The starting design is a 66-residue minibinder that sits against bacterial glycine cleavage system H protein. Its second helix lies across a partly hydrophobic surface bordered by acidic residues, while its third strand pairs with a target strand through backbone hydrogen bonds.

Target sequence: MGEERLRFSEDHVWVLVDGDVARLGITDFAQEQLGQIDEVNLTDADTYVDAGDSFGEIESQKAVAELISPISGTIINVNENVIDDPSLINTDPFGKGWLVEIEISDPDELEELMTEEEYEEFIEEE

Starting binder sequence: PLPIDLADLEDDEEILDAIERAVRRNPRERVLLIRVNRGPLYLVHRILERFPGYRVIVRSRRYSSR

This is the structural model for those sequences.
């Protein structure tokens, strides 16, 4: 098991794994496409989601889109700072702009996700 | 908003072509409410690129294989 545990979905969600917990957010590519983010709504902590379920919704002047979890598990933390200041997603999408943390219930689902190299190739093809 | 249900389509170009047809038939609509069976953030990027100047609301039908 490598020390780098960052994975990406085709829906531009990044997943940073630390032990049994995954932190989720949207990529720099996605926040650039959305433009200035005005609102984010996130599912409450203690909610179970399956891979493919919505864990929230993100709104900019250009779009409203559901946030899709690429992994199954229980949401254990929600970033209240981005609810209060959604622009953190624009300015620091991999850092202060994180969205939720999930206690992983099916670690095999991580094998379906892209590495950073694969993701960079994926977005170049778009 | 102009509702467009495209959940039966899987091909990106078919989805985008269907949106274009709906927009042409409804030239005064500037807000699109789109249902798809694809990742919403992935598709938002494609729609905004093809249809600049529109506001889009994309809802996903869950696409779990379970």
């Amino acid at each position: 098991m490598g020390e780098e545990r960052l994975r990406f979905s085709e829906d531009h969600v990044w997943v940073l794994v630390d032990g049994d917990v995954a932190r989720l957010g949207i990529t720099d590519f996605a926040q650039e496409q959305l433009g200035q983010i005005d609102e984010v709504n996130l599912t409450d902590a203690d909610t179970y989601v399956d891979a493919g379920d919505s864990f929230g919704e993100i709104e900019s002047q250009k779009a409203v889109a559901e946030l899709i979890s690429p992994i199954s598990g229980t949401i254990i933390n929600v970033n209240e700072n981005v609810i209060d200041d959604p622009s953190l997603i624009n300015t620091d999408p991999f850092g202060k702009g994180w969205l939720v943390e999930i206690e992983i219930s099916d670690p095999d689902e991580l094998e379906e996700l892209m590495t950073e190299e694969e993701y960079e190739e994926f977005i170049e093809e778009e | 908003p102009l509702p467009i249900d495209l959940a039966d389509l899987e091909d990106d170009e078919e989805i985008l072509d269907a949106i274009e047809r709906a927009v042409r038939r409804n030239p005064r609509e500037r807000v699109l409410l789109i249902r798809v069976n694809r990742g919403p953030l992935y598709l938002v990027h494609r729609i905004l690129e093809r249809f600049p100047g529109y506001r889009v609301i994309v809802r996903s039908r869950r696409y779990s294989s379970r």

All structures and outcomes here are computed predictions, and none has been tested by experiment. Each candidate carries mutations in the binder and is compared with the parent sequence, the best design so far. Mutations carry forward only when a candidate becomes the new parent.

## Candidate 1

Q: Binder Pro40 rests against target Ala65, Glu66 and Ile68, and Leu41 against target Asp11, Ile26, Leu34 and Ala65. Are Pro40Phe and Leu41Phe worth making?

A: Probably not; binding is predicted to fall sharply. No reliable bound arrangement emerges. Two aromatic rings may be too bulky here, though either could be responsible.

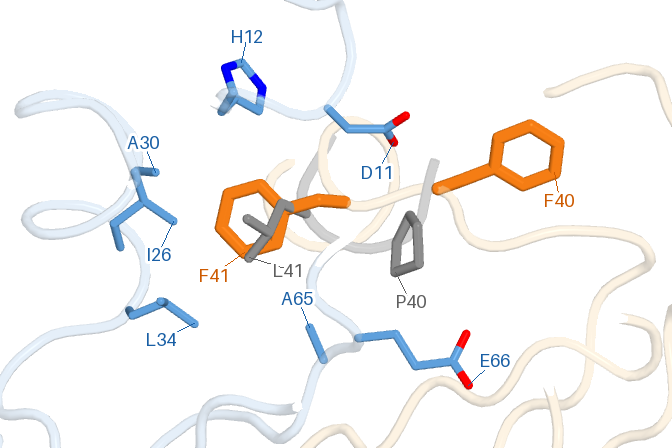
Pro40Phe and Leu41Phe near target Ile26, Leu34 and Ala65, with old side chains gray, new ones orange and target residues blue. Throughout, dashed lines are the polar contacts of just the one model drawn; the text counts only contacts that most of the models share.

## Candidate 2

Q: Binder Tyr42 touches target Phe122 and Glu126, while Ser60 makes a backbone hydrogen bond to target Glu66. Can Tyr42Met with Ser60Gly be regarded as beneficial?

A: No, the pair is predicted to be inconsequential. Both positions keep their backbone bonds. The tyrosine's packing disappears, but binder Val58 gains a backbone bond to target Glu66, perhaps compensating.

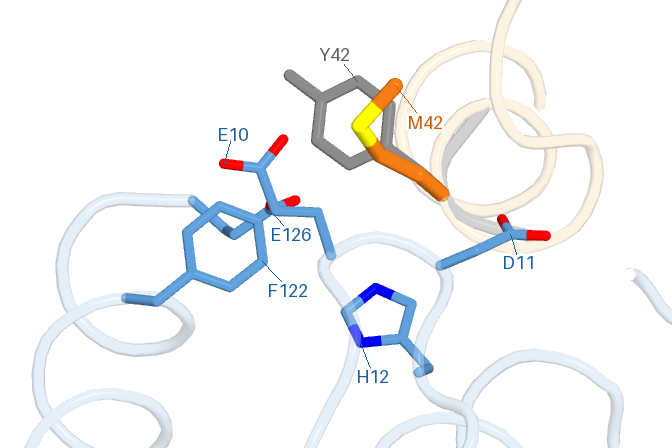
Tyr42Met beside target Asp11, Phe122 and Glu126.

## Candidate 3

Q: How do Tyr42Lys and Val44Thr affect recognition, replacing the ring against target Phe122 and the valine against target Ala63?

A: Recognition is predicted to suffer. Lys42 forms a salt bridge with target Glu10 and Thr44 touches target Ala65, but binder His45 and Arg55 lose hydrogen bonds. The new charge pair apparently cannot offset the disturbance.

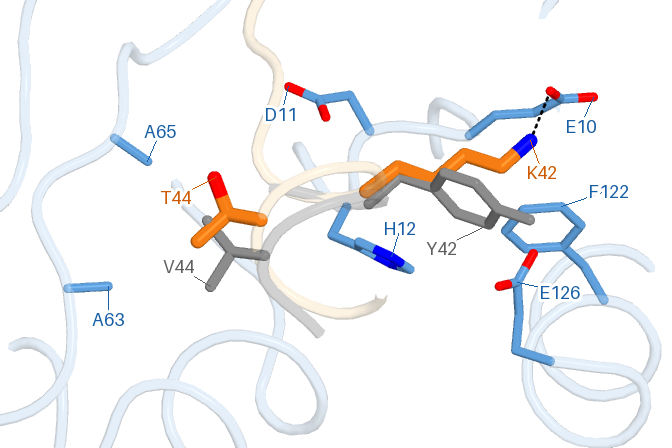
Tyr42Lys and Val44Thr among target Glu10, Ala63, Ala65 and Phe122.

## Candidate 4

Q: Binder Arg59 forms a salt bridge with target Glu57 and leans on target Glu66. Is Arg59Ser worth it?

A: Not for binding; little change is expected. Serine keeps the Glu66 contact and gives up the bridge, while binder Arg55 and Arg62 pick up contacts. That bridge seems dispensable, as charge pairs competing with water often are.

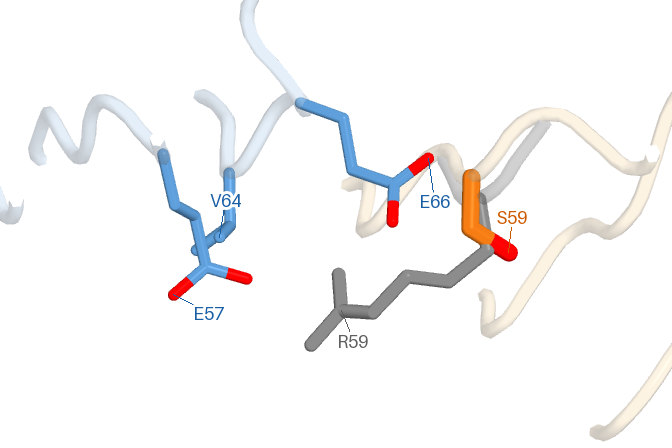
Arg59Ser near target Glu57, Val64 and Glu66.

## Candidate 5

Q: Binder Leu41 nestles against target Ile26 and Leu34, and Val58 pairs with the backbone of target Val64. Would Leu41Lys with Val58Tyr benefit engagement?

A: No, the prediction is strongly detrimental, with no convincing placement of the binder. A charge among hydrophobic side chains, or a large ring crowding the paired strands, could each explain it.

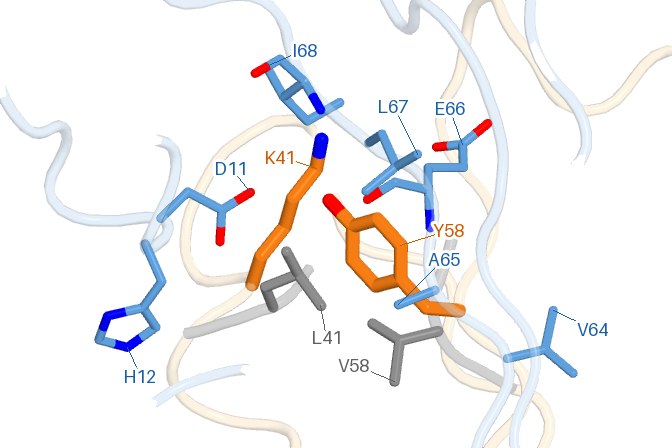
Leu41Lys and Val58Tyr overlaid on the parent's pose, near target Asp11, Val64 and Ala65.

## Candidate 6

Q: What does Leu41Gly alone do to recognition, removing the side chain that meets target Ile26, Leu34 and Ala65?

A: Predicted recognition suffers greatly, and the complex has no dependable geometry. The leucine probably serves as a hydrophobic anchor, and glycine may also loosen the binder's helix.

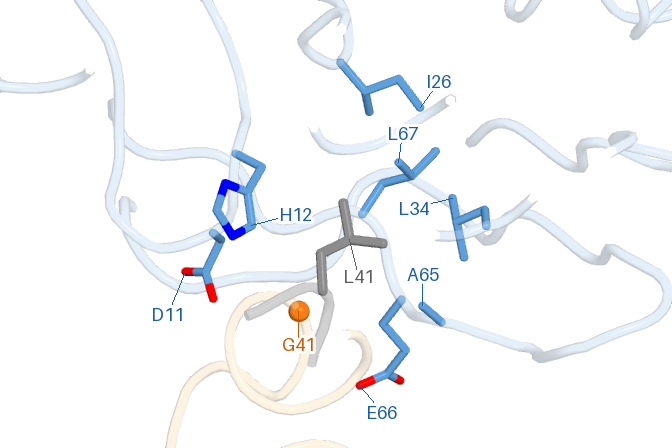
Leu41Gly facing target Asp11, Ile26, Leu34 and Ala65.

## Candidate 7

Q: Binder Val58 holds target Val64 through backbone hydrogen bonding. Is Val58Ile worth trying?

A: Probably, yes. A gain in binding is predicted, and this becomes the parent sequence. Ile58 reaches target Ala65 and adds a backbone bond to target Glu66, although binder Val44 and Val56 lose touch with target Ala63. Isoleucine keeps the branched shape that suits strands, and its extra carbon probably improves the fit.

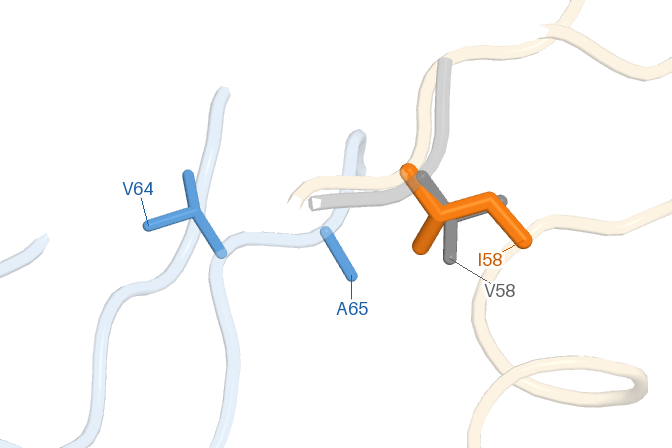
Val58Ile alongside target Val64 and Ala65.

## Candidate 8

Q: Binder Leu41 now touches target Asp11, Leu34 and Ala65, while Val56 pairs with target Lys62 and Val64. Can Leu41Ala with Val56Thr be counted as beneficial?

A: No, it is predicted to be severely detrimental. The binder finds no well-defined position. Given the glycine result, shortening Leu41 is the likelier cause, but threonine may contribute.

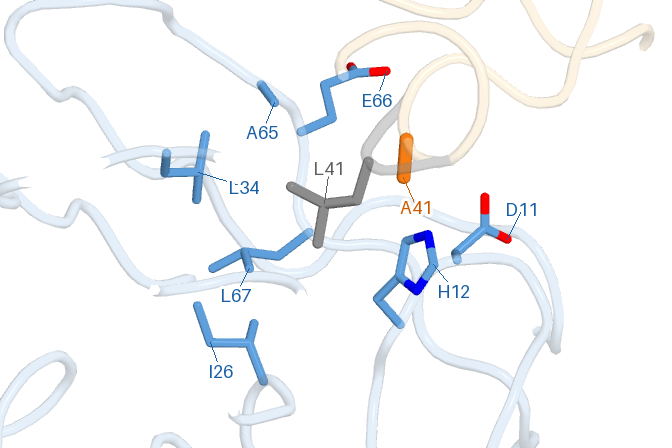
Leu41Ala near target Asp11, Leu34 and Ala65.

## Candidate 9

Q: Binder Gly39, in a loop, only grazes target Asp11, and Val56 bonds to the backbone of target Lys62 and Val64. How does recognition respond to Gly39Arg with Val56Ile?

A: Predicted recognition improves, and both mutations join the parent sequence. Arg39 lies against target Asp11 and forms a salt bridge with target Glu10. Ile56 preserves the strand pairing, and binder Val44 regains target Ala63. Charge complementarity, better packing or both may account for the gain.

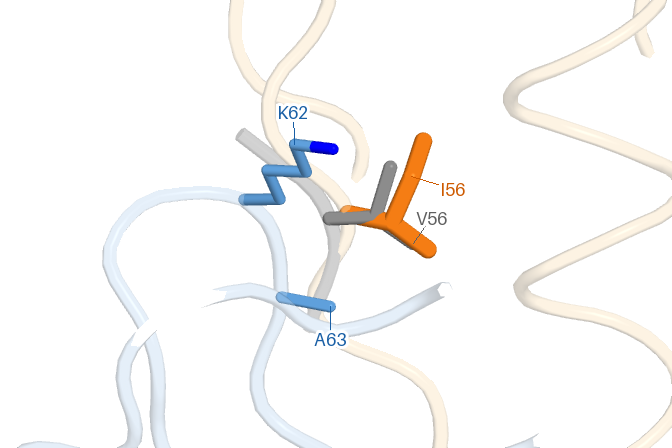
Val56Ile beside target Lys62 and Ala63.

## Candidate 10

Q: Binder Arg39 pairs with target Glu10, and Leu48 touches target Lys62. Are Arg39Asn and Leu48Met worthwhile?

A: Not for binding, which is expected to stay about level. Asn39 loses the salt bridge but still meets target Asp11, while Met48 additionally reaches target Gln33. Either the effects offset each other or neither matters much.

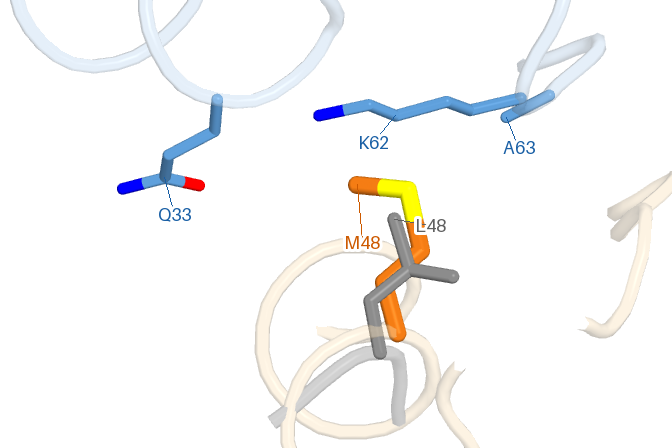
Leu48Met near target Gln33, Lys62 and Ala63.

## Candidate 11

Q: Is Arg39Asn with Ile57Gly beneficial, given that the arginine engages target Glu10 and Asp11 and the isoleucine covers target Val64?

A: No, it is modelled as highly detrimental. Both new residues scarcely reach their partners. Since Asn39 is tolerated alongside Met48, suspicion falls on Gly57, which removes packing and may make the strand too flexible.

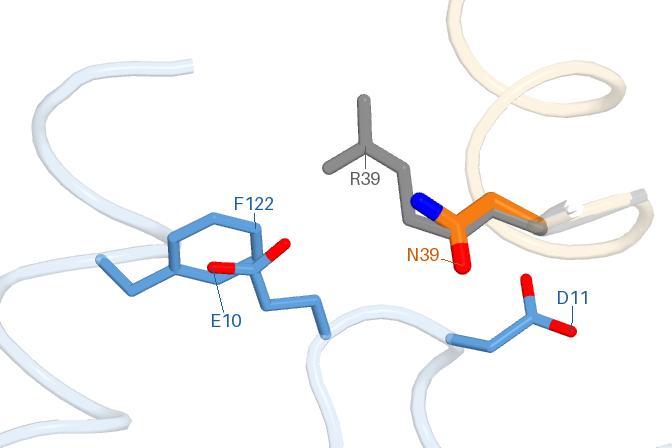
Arg39Asn beside target Glu10, Asp11 and Phe122.

## Candidate 12

Q: Binder Ile57 contacts target Val64, and Arg59 contacts target Glu57 and Glu66. What happens to recognition with Ile57Gln and Arg59Ile?

A: It is predicted to suffer. Contacts with target Val64 and Glu66 persist, but the salt bridge goes, as does a hydrogen bond from binder Arg55 to target Ser60. Because Arg59Ser sheds that bridge harmlessly, polar glutamine may be a poorer partner for valine, although Ile59 could share the blame.

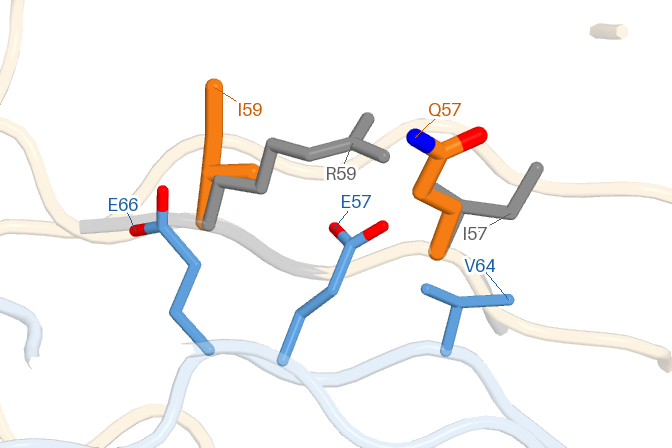
Ile57Gln and Arg59Ile opposite target Glu57, Val64 and Glu66.

## Candidate 13

Q: In the binder's loop, Asn37 has no lasting target contact, while Arg39 engages target Glu10 and Asp11. Are Asn37Pro and Arg39Gly worth making?

A: Probably not; binding is predicted to fall. Pro37 likewise finds no steady partner, and Gly39 merely brushes Asp11. Losing the side chain at 39 may cost something, or proline may distort the loop.

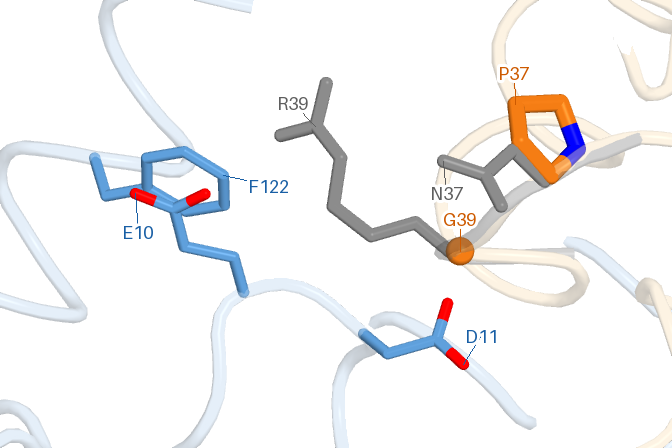
Asn37Pro and Arg39Gly with target Glu10, Asp11 and Phe122.

## Candidate 14

Q: Binder Leu41 currently sits against target Ile26, Ala30 and Leu34, and Leu48 against target Lys62. Can Leu41Val with Leu48Pro be considered beneficial?

A: No, the computed effect is very detrimental, and no trustworthy complex results. Valine may be too short for the hydrophobic patch, while proline, lacking a backbone amide hydrogen, may disrupt the helix.

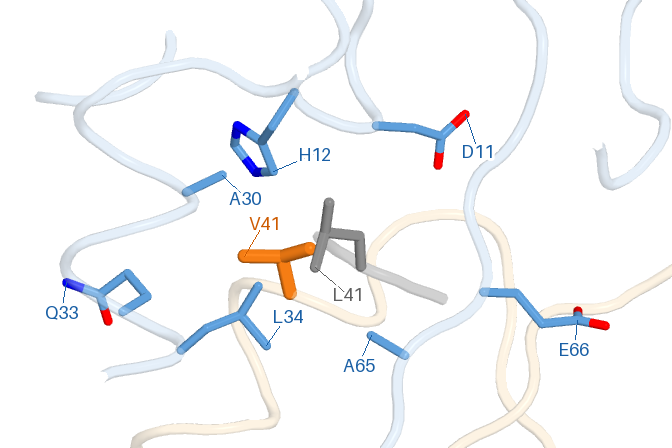
Leu41Val near target Ala30, Leu34 and Ala65.

## Candidate 15

Q: Binder Val44 touches target Ala63, while His45 meets target Phe29 and hydrogen-bonds to target Gln33. How do Val44Leu and His45Phe affect recognition?

A: Recognition is predicted to improve, making this the parent sequence. Leu44 keeps the Ala63 contact. Phe45 gives up the hydrogen bond but spreads across target His12, Phe29, Ala30, Gln33 and Leu34. A larger, nonpolar ring plausibly suits this surface, though the two mutations' contributions cannot be separated.

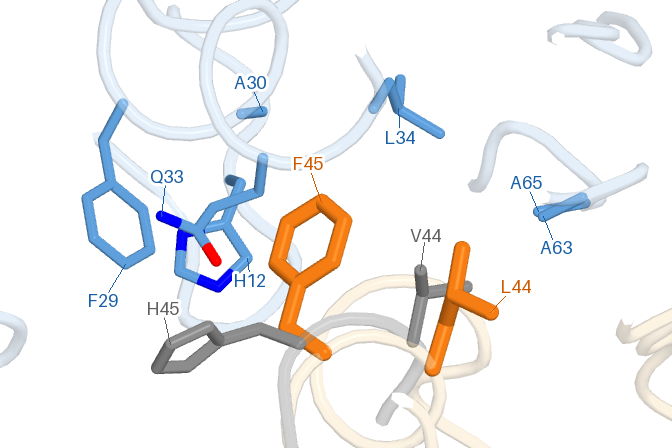
Val44Leu and His45Phe among target His12, Phe29, Gln33, Leu34 and Ala63.

## Candidate 16

Q: Binder Pro40 rests on target Glu66 and Ile68, and Arg46 forms a salt bridge with target Glu126. Are Pro40Gln and Arg46His worth it?

A: Probably not; a large drop in binding is predicted. Gln40 retains its neighbours and adds a backbone bond to target Asp11, but His46 touches Glu126 without a bridge, and binder Ile58 loses its backbone bond to Glu66. Weaker charge pairing and disturbed strand pairing may both matter.

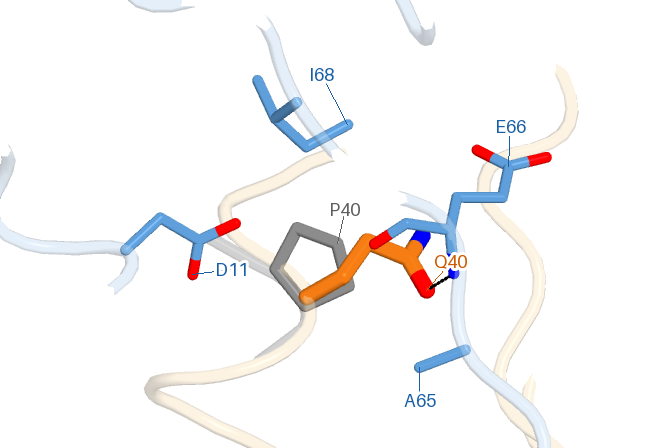
Pro40Gln beside target Asp11, Glu66 and Ile68.

## Candidate 17

Q: Does Pro40Arg alone benefit engagement, replacing the proline against target Glu66 and Ile68?

A: No, it is predicted to be strongly detrimental. Arg40 gains a salt bridge with Glu66 and a backbone bond to target Asp11, yet binder Ile58 and Arg59 lose their hold on Glu66, as in the preceding candidate. Compact, rigid proline probably lets the helix and strand seat together.

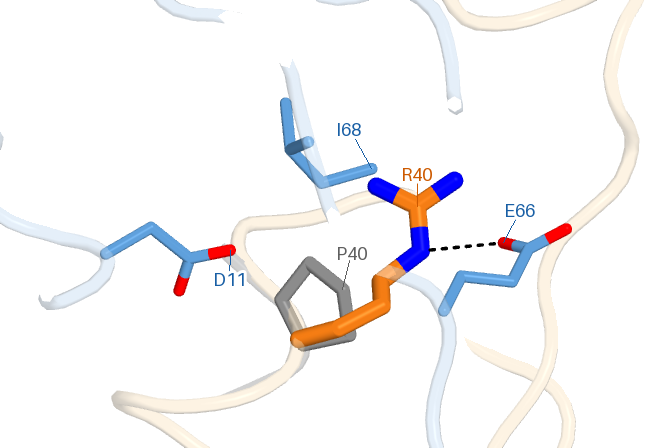
Pro40Arg near target Asp11, Glu66 and Ile68.

## Candidate 18

Q: Binder Leu44 lies against target Ala63. What is the effect of Leu44Phe on recognition?

A: Predicted recognition suffers badly. The ring touches target Leu34, Lys62 and Ala63, while binder Leu48 loses contact with Lys62. The contacts alone do not explain so large a fall; the ring may crowd the helix against the target.

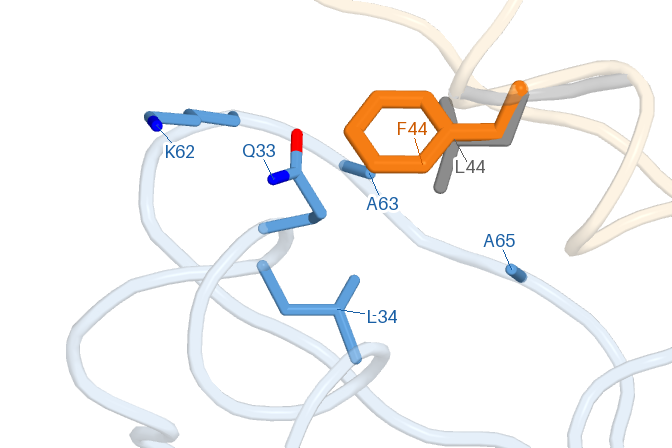
Leu44Phe among target Leu34, Lys62 and Ala63.

## Candidate 19

Q: Binder Arg62, in a loop, hydrogen-bonds to the backbone of target Ala51 and forms a salt bridge with target Asp53. Is Arg62Gln worth making?

A: Not for binding; essentially no change is expected. Glutamine loses both interactions and only skims target Ser54, suggesting that these peripheral contacts contribute little.

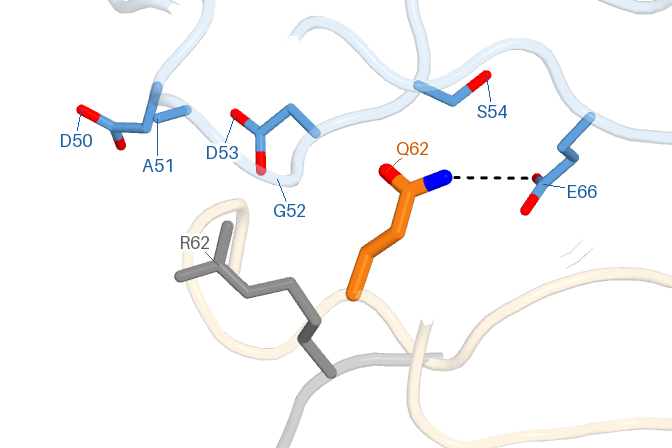
Arg62Gln near target Ala51, Asp53 and Ser54.

## What this target wants

The best design overall is candidate 15, which carries Gly39Arg, Val44Leu, His45Phe, Val56Ile and Val58Ile. It is predicted to bind far better than the starting design, and its interface is modelled with confidence.

Final binder sequence: PLPIDLADLEDDEEILDAIERAVRRNPRERVLLIRVNRRPLYLLFRILERFPGYRIIIRSRRYSSR

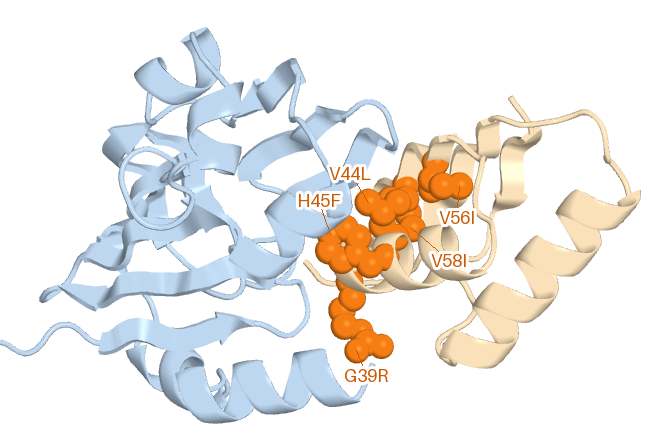
The whole final complex, with the target pale blue, the binder pale orange and side chains that differ from the start as orange spheres.

The predictions favor a binder helix with closely fitted nonpolar side chains. Leu41 appears to anchor it near target Leu34 and Ala65, and every candidate that replaces this leucine fares far worse. Proline is preferred at binder position 40, and Leu44 with Phe45 suits the surface running from target Ala63 to Phe29.

Along the binder's strand, they favor backbone pairing with target Lys62, Val64 and Glu66, supported by branched hydrophobic residues at binder positions 56 to 58, with the clearest evidence for Ile58. Arginines at binder positions 39, 46 and 55 complement the acidic surroundings, though their individual value is unresolved, while the salt bridges from 59 and 62 appear optional.

The changes to avoid, on these predictions, are shrinking or charging binder position 41, putting a long side chain at 40 or an aromatic ring at 44, and probably placing glycine at 57 or proline at 48. An added contact seems to help only when the helix and strand both stay well seated.